# Fitting a minibinder to a barrel-like domain

The binder covers a patch of strands and neighbouring loops on an allene oxide cyclase barrel-like domain-containing protein from Sporichthya. It is a 64-residue minibinder with three helices.

Target sequence: MVTRRFTSAALAAGVATAVGVTLFTTGAQSAGAAVADDDLRGKALQDYTIDTGRSGPSVGDRYVFSERLFDEDNKRVGTLAATCDVTYVNRSSSGRVKNALSHCTGTFRLDDGQITVAGTITRTAKSAVLAITGGTGRYDDAAGEVALKFVNDKRTNYDFDFENKRGGTIVG

Starting binder: KFLEANPNVLMLYASLYSELKSKNLDSKDDIEKYSKKFAEFIKKHYSKDDDFDKKLQKFFDENL

Predicted structure:
Amino acid sequence: MVTRRFTSAALAAGVATAVGVTLFTTGAQSAGAAVADDDLRGKALQDYTIDTGRSGPSVGDRYVFSERLFDEDNKRVGTLAATCDVTYVNRSSSGRVKNALSHCTGTFRLDDGQITVAGTITRTAKSAVLAITGGTGRYDDAAGEVALKFVNDKRTNYDFDFENKRGGTIVG
Amino acid sequence: KFLEANPNVLMLYASLYSELKSKNLDSKDDIEKYSKKFAEFIKKHYSKDDDFDKKLQKFFDENL
Repeated sequence: MVTRRFTSAALAAGVATAVGVTLFTTGAQSAGAAVADDDLRGKALQDYTIDTGRSGPSVGDRYVFSERLFDEDNKRVGTLAATCDVTYVNRSSSGRVKNALSHCTGTFRLDDGQITVAGTITRTAKSAVLAITGGTGRYDDAAGEVALKFVNDKRTNYDFDFENKRGGTIVG
Repeated sequence: KFLEANPNVLMLYASLYSELKSKNLDSKDDIEKYSKKFAEFIKKHYSKDDDFDKKLQKFFDENL
């Protein structure tokens, strides 16, 4: 497993093999090995707000957005397609929004398949952890978590912590 | 053209525009002026400060 602080564009292809621990492999290896951490860097691309007719964040607003995805070498490796729906807004007595919570889903579209994620994010969070809900192709057994770090208004870092179902908590 | 930003920041701008509208500061010139000020605030503080919520409320109080 590669322990990461995000310092460059990173798609770490570190999947430990059944033959041994390979911390810096550039090819995915055996299923059933230890969880591998992969990093992606997202740069905001397009967005649109679907407003439910009230000004400001309100329950039911939807944010539709996309990001370009880059690996640790700054190579473009895919696109994120995502939505967030506002599900809760906390207001002061004067009507000012104090907090807002959205439920977000996203699909990381990569060359070798897709990874889907879901979870909630508060409006002012610096980071969030979402569930990996599935995948296709190379990622058809994807499970685990993705950690989001909001670097600035345009950039988000994604640290994938895949749970290996064959080598996970059940296999002692 | 303008935001190319993550949804958290989109919600922050939605909050700004709501505040502007509630105070009748929603002319084209007002929106441009306050959006520029808010963009600088976002660059300085967003996802950098532990007390960002407090600073956000202070920004609204001091500018609106």

Every structure and outcome here is a computed prediction, with no laboratory measurement behind it. Each mutant alters the binder and is compared with the working design, the best one so far.

## 1. Glu4Ser+Gln57His

Problem: Where does Glu4Ser+Gln57His land relative to the starting design?

Solution: Above it, as predicted. Loop residue Ser4 keeps the backbone hydrogen bonds to target Asp47 and Lys154 and adds a bond to the target's Leu45 backbone. In helix 3, His57 still rests on target Arg96, but its hydrogen bond moves to the target's Val97 backbone. Either mutation could be responsible, and both are carried forward.

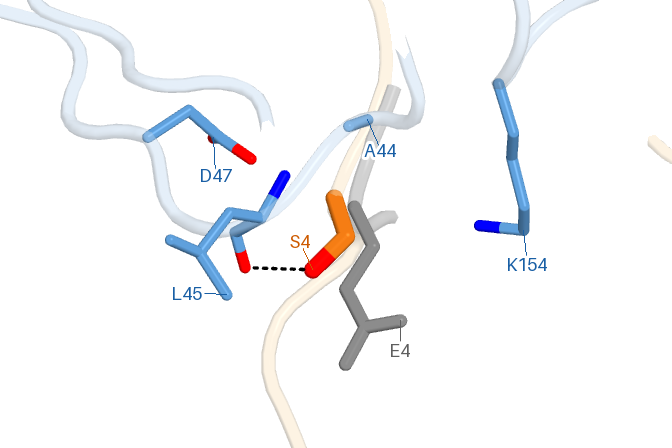
Glu4Ser near target Leu45, Asp47 and Lys154, with the old side chain gray, the new one orange and target residues blue. These views use one predicted model apiece and draw its polar contacts as dashes; the text counts only contacts that most of the models share.

## 2. Glu19Tyr+Ser47Thr

Problem: Does predicted binding get better or worse with Glu19Tyr+Ser47Thr?

Solution: Much worse. In helix 1, Glu19 forms a salt bridge with target Arg96, whereas uncharged tyrosine finds no lasting partner. In a loop, Thr47 stays against target Phe150 but shifts its hydrogen bond from that residue's backbone to Val151's. The lost charge pair is a plausible cause.

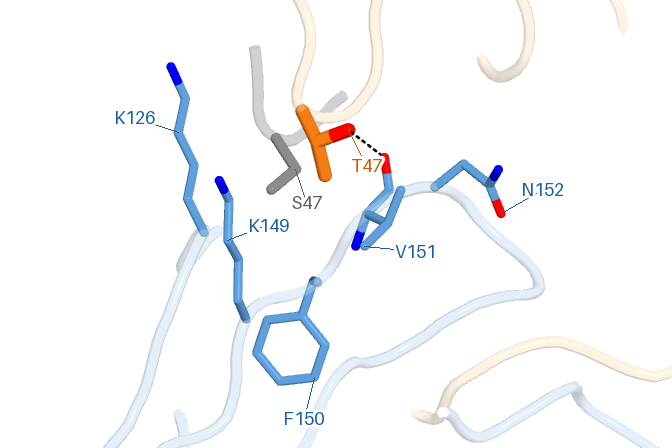
Ser47Thr beside target Phe150, Val151 and Asn152.

## 3. Met11Ile+Lys21Arg

Problem: With Met11Ile+Lys21Arg, would the binder be expected to hold on more firmly?

Solution: No, about as firmly as before. In helix 1, Ile11 keeps methionine's contacts with target Pro57, Tyr63 and Arg123 and adds Val86, while Arg21 only grazes target Ser55. Both swaps preserve chemical character, which may explain the tie. Neither is kept.

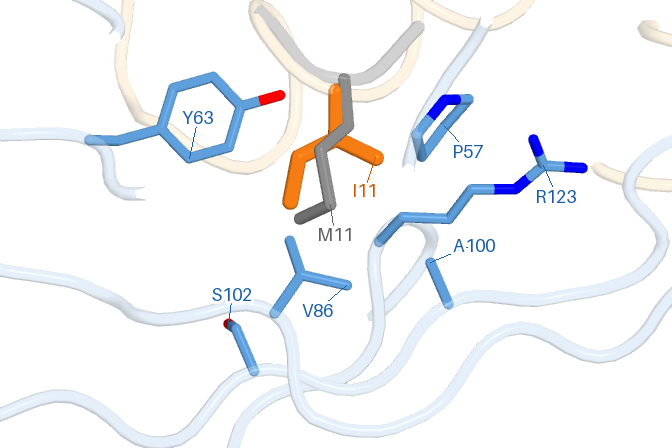
Met11Ile among target Pro57, Tyr63, Val86 and Arg123.

## 4. Pro7Ile+Leu12Asp

Problem: Where does Pro7Ile+Leu12Asp rank against the working design?

Solution: Far below it, and the prediction cannot place the binder reliably. In the working design, Pro7 nestles against target Tyr63, Phe65 and Cys84, and Leu12 lies on target Arg123. Losing proline's rigid ring or adding a charge might each unsettle helix 1.

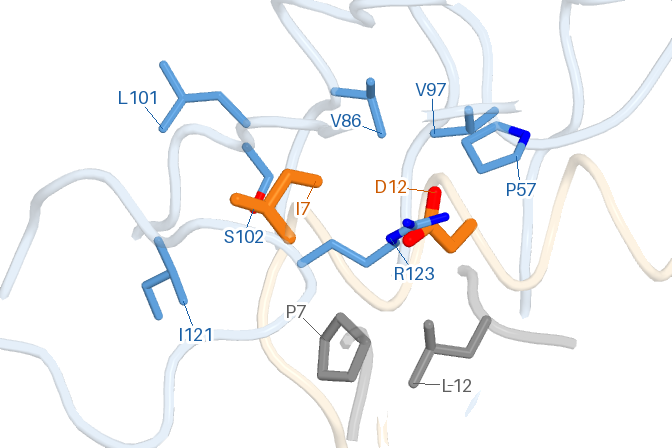
Pro7Ile+Leu12Asp laid onto the earlier pose, near target Val86, Ile121 and Arg123.

## 5. Tyr46Glu+Leu56Val

Problem: Is binding expected to improve or worsen with Tyr46Glu+Leu56Val?

Solution: To worsen sharply. Loop residue Tyr46 spans target Phe150, Asn152 and Asp153, while glutamate reaches only Asn152. Position 56 in helix 3 merely brushes target Arg123 either way. Replacing a broad ring with an acid near that aspartate probably hurts, though Val56 could also disturb the binder's fold.

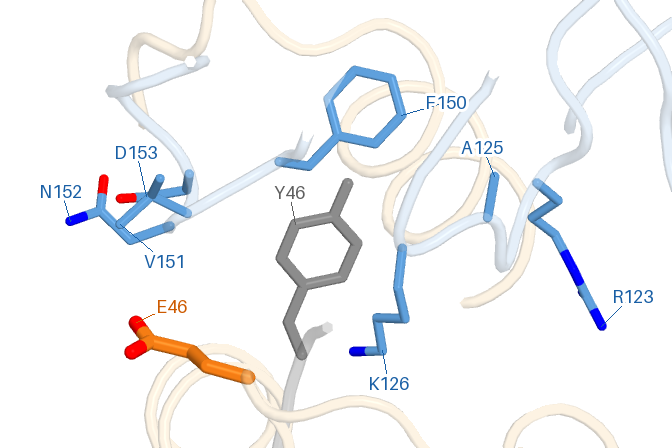
Tyr46Glu near target Phe150, Asn152 and Asp153.

## 6. Ser15Glu

Problem: Would Ser15Glu give a firmer modelled grip?

Solution: Yes, firmer. In helix 1, Ser15 offers a hydrogen bond to target Arg123. The longer, negative glutamate makes a salt bridge there and also lies against target Pro57 and Val97. Binder Asp53 now pairs with Arg123 too. Charge matching and extra reach likely explain the gain, and Glu15 joins the working design.

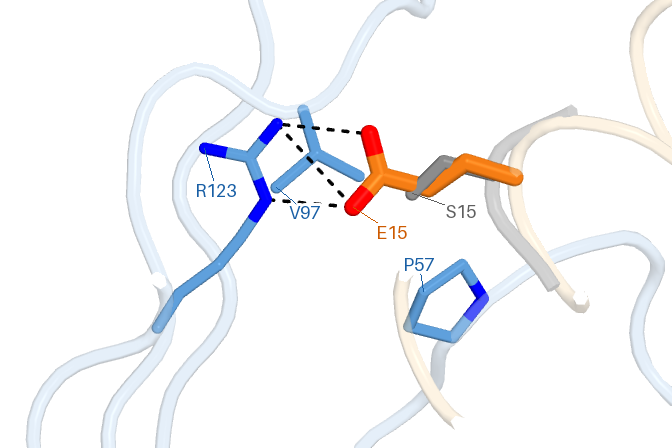
Ser15Glu with target Pro57, Val97 and Arg123.

## 7. Ala14Met+Asp61Asn

Problem: Where does the prediction place Ala14Met+Asp61Asn?

Solution: Below the working design. In helix 1, Met14 keeps alanine's contacts with target Gly56 and Pro57 and reaches Thr49. In helix 3, Asn61 reduces a salt bridge with target Arg96 to a hydrogen bond. The missing charge may outweigh the added packing.

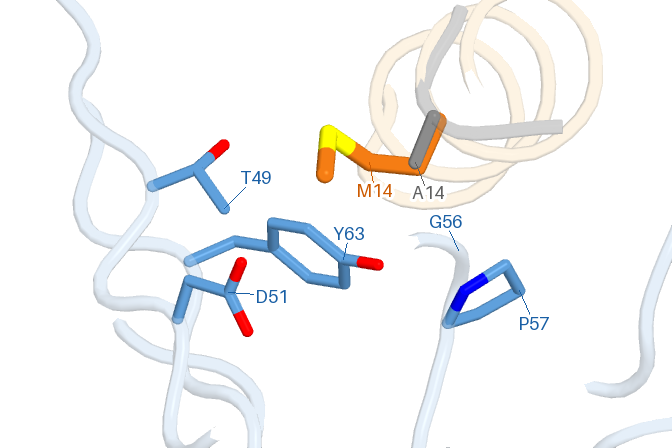
Ala14Met beside target Thr49, Gly56 and Pro57.

## 8. Lys48Glu

Problem: Does Lys48Glu make predicted binding better or worse?

Solution: Worse. Loop residue Lys48 only skims target Lys126, Val151 and Asn152, and glutamate skims just Lys126. Its neighbours change more: binder Ser47 leaves target Phe150, and binder Asp50 loses its salt bridge with target Lys126. The cost seems to come indirectly, through a rearranged loop.

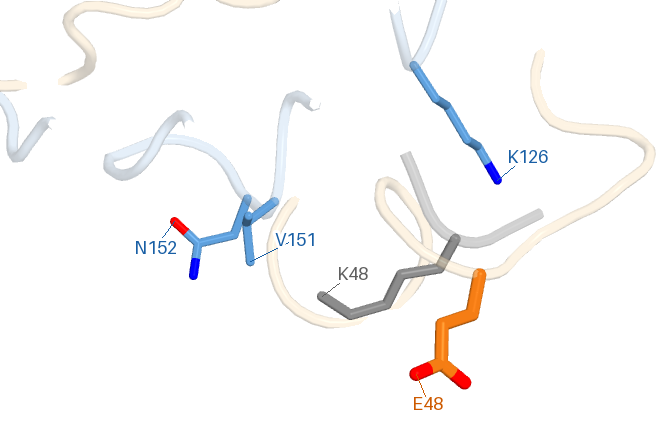
Lys48Glu near target Lys126, Val151 and Asn152.

## 9. Ala14Met+His57Gln

Problem: Should Ala14Met+His57Gln hold the target more tightly in the prediction?

Solution: No, about as tightly as before. Met14 extends beyond target Gly56 and Pro57 to Thr49, Asp51 and Tyr63. Gln57 replaces histidine's packing on target Arg96 with a hydrogen bond. The wider contact brings no net benefit, so the working design stays.

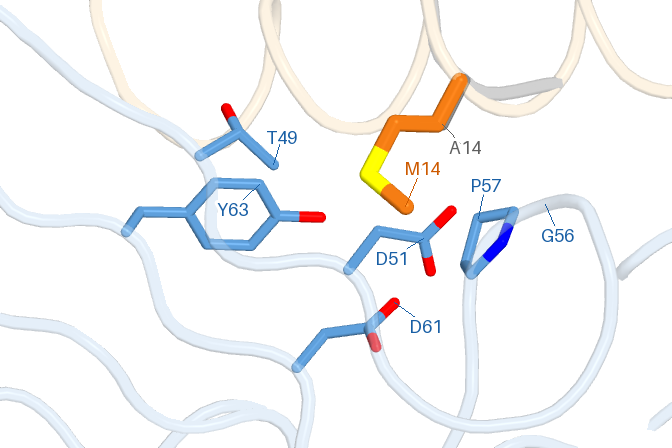
Ala14Met near target Thr49, Asp51, Pro57 and Tyr63.

## 10. Phe2Asp+Ser47Leu

Problem: How does Phe2Asp+Ser47Leu compare with the working design?

Solution: It is predicted to rank above it. Leu47 gives up serine's hydrogen bond to the target's Phe150 backbone but spreads across target Lys126, Phe150, Val151 and Asn152. Near the binder's N-terminus, Asp2 lightly touches target Lys154, where phenylalanine had no regular partner. Leucine's larger nonpolar surface is the likelier contributor, though it is not tested alone. Both mutations are carried forward.

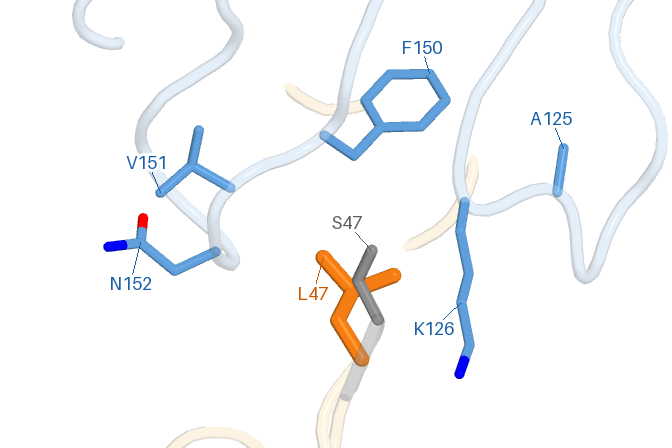
Ser47Leu against target Lys126, Phe150, Val151 and Asn152.

## 11. Leu10Ala+Ala14Met

Problem: Does modelled binding rise or fall with Leu10Ala+Ala14Met?

Solution: Most likely neither. In helix 1, the smaller Ala10 loses target Asp47 but keeps Tyr63. Met14 adds the target's Thr49, Asp51 and Asp61. Bulk gained at one position may offset bulk lost at the other, and neither mutation is adopted.

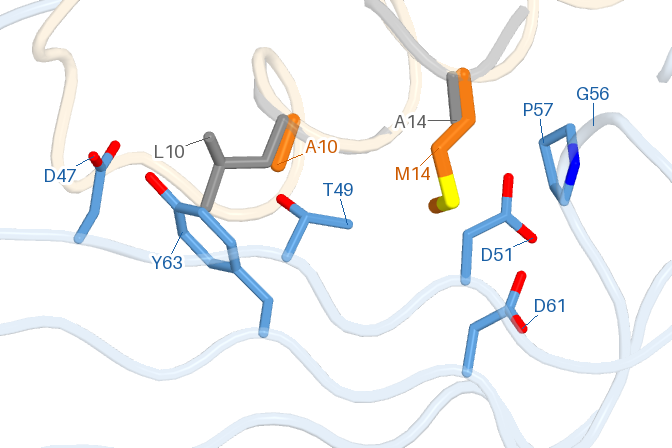
Leu10Ala+Ala14Met near target Asp47, Thr49, Pro57 and Tyr63.

## 12. Ala14Met+Asp61Asn

Problem: On the current working design, would Ala14Met+Asp61Asn tighten the predicted hold?

Solution: No, it loosens it. Met14 gains target contacts, including Thr49 and Tyr63, but leaves Gly56. Binder Asn61 again offers target Arg96 only a hydrogen bond. Since Met14 ties in its other pairings, suspicion falls on the lost salt bridge.

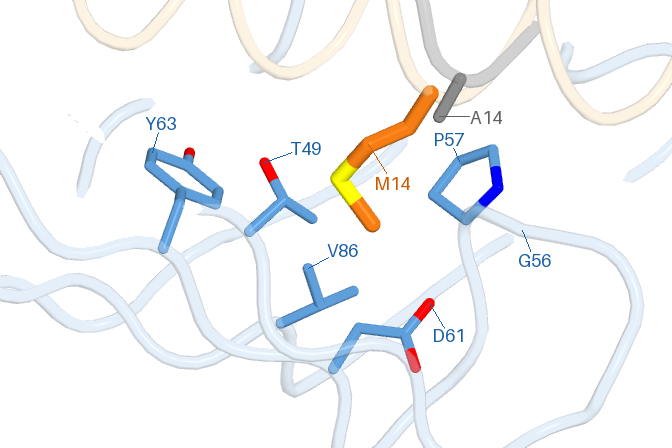
Ala14Met beside target Thr49, Pro57 and Tyr63.

## 13. Met11Asp+Leu47Ala

Problem: Where does Met11Asp+Leu47Ala stand relative to the working design?

Solution: Far below it, with no dependable pose predicted. Met11 had filled a largely nonpolar patch of target Pro57, Tyr63, Val86 and Ala100, beside Arg123. Burying aspartate there is probably costly, and alanine is likely too short to cover target Phe150 through Asn152 as Leu47 does.

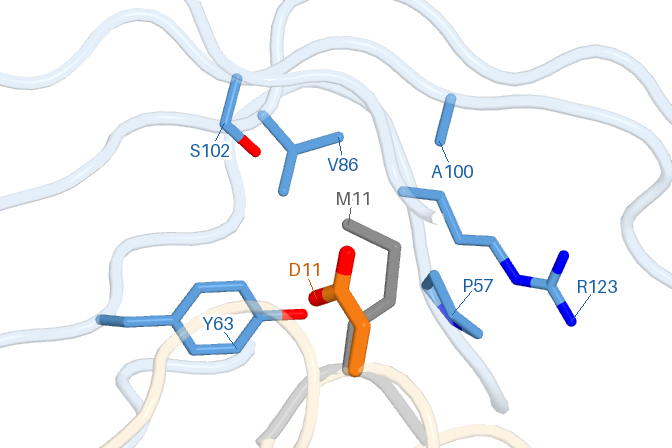
Met11Asp laid onto the earlier pose, among target Pro57, Tyr63, Val86 and Ala100.

## 14. Ala14Met+His57Gln

Problem: On the current working design, does Ala14Met+His57Gln help or hurt predicted binding?

Solution: Most likely neither. Met14 adds target Thr49 and Asp51, and Gln57 again swaps packing on target Arg96 for a hydrogen bond. Both positions appear to tolerate these alternatives, but the working design is unchanged.

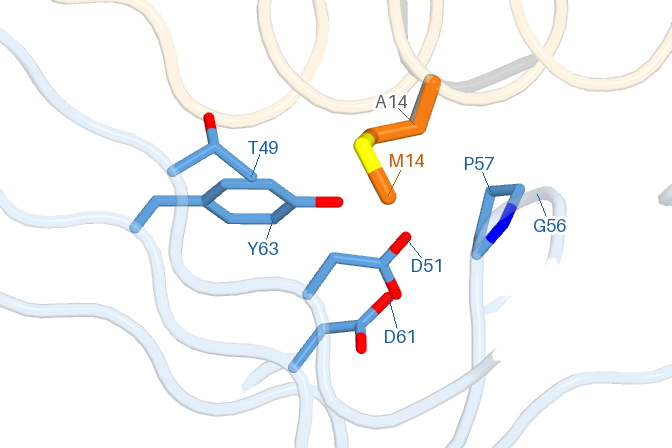
Ala14Met with target Thr49, Asp51, Gly56 and Pro57.

## 15. Asn6Ser+Tyr46His

Problem: Would Asn6Ser+Tyr46His be expected to grip more firmly?

Solution: No, far less firmly. Loop residue Ser6 rests on target Phe150, as asparagine does. His46 abandons target Asn152 and Asp153 and makes only glancing contact with the target loop from Arg123 to Lys126. Binder Asn8 also loses its hydrogen bonds to the target's Thr122 and Arg123 backbone, gaining one to Ala125. A smaller ring may be a poor substitute for tyrosine, although Ser6 could share the blame.

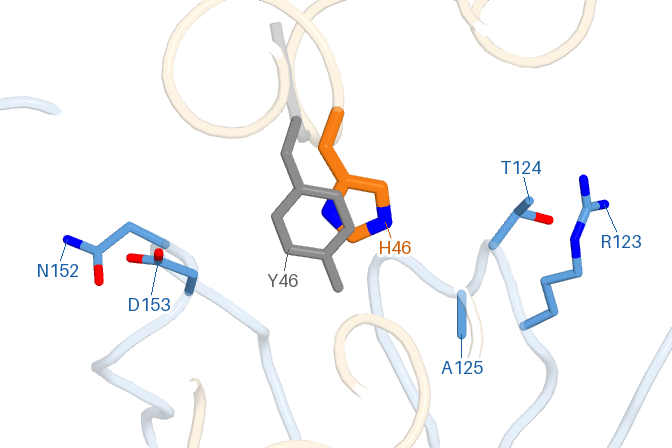
Tyr46His near target Arg123, Ala125, Asn152 and Asp153.

## 16. Glu19Gln+Leu56Asn

Problem: Where does Glu19Gln+Leu56Asn fall relative to the working design?

Solution: Far below it in the prediction. Gln19 has glutamate's shape without its charge, and the salt bridge with target Arg96 fades to faint contact. Asn56, like leucine, hardly meets target Arg123. Lost charge would fit the Glu19Tyr result too, but a polar residue at 56 might also weaken the binder's fold.

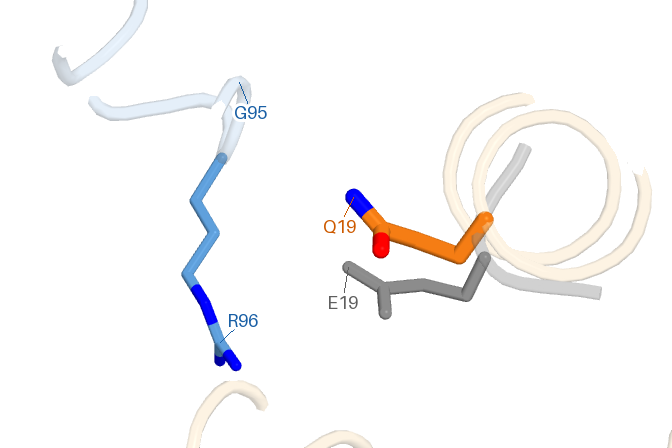
Glu19Gln beside target Gly95 and Arg96.

## What this target wants

The best design is the mutant from trial 10, which carries Phe2Asp+Glu4Ser+Ser15Glu+Ser47Leu+Gln57His. It ranks far above the start, and its interface is predicted with confidence.

Final binder: KDLSANPNVLMLYAELYSELKSKNLDSKDDIEKYSKKFAEFIKKHYLKDDDFDKKLHKFFDENL

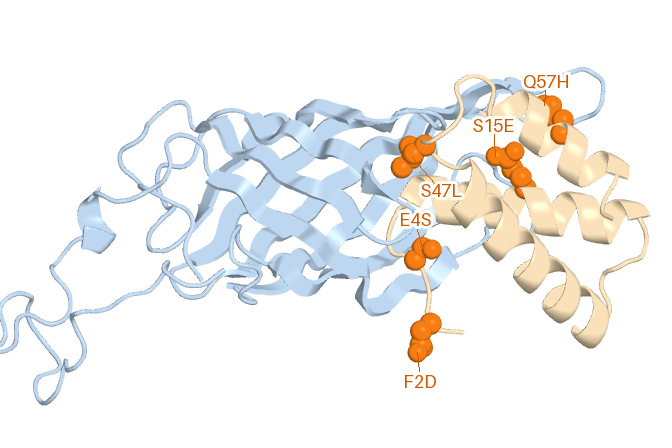
The final complex, with the target pale blue, the binder pale orange and side chains that differ from the start as orange spheres.

The predictions favor acidic binder residues facing the target's positive charges: Glu15 and Asp53 at Arg123, Glu19 and Asp61 at Arg96, and Asp50 at Lys126. Ser15Glu is the only gain traced to a single mutation.

They also favor nonpolar cover in two places. Binder Pro7 and a hydrophobic residue at 11, methionine or isoleucine, sit on the target patch around Tyr63, Phe65 and Val86. Binder Tyr46 and Leu47 cover the target stretch from Phe150 to Asp153. Alanine suffices at binder position 14, and position 57 appears to accept histidine or glutamine.

The predictions argue against neutralizing the binder's acids at 19 or 61, putting a charge at 11, or replacing Pro7, Tyr46 or Leu56, though all these warnings come from paired mutations. Lys48Glu fares worse on its own, so even a residue at the edge of the interface deserves care.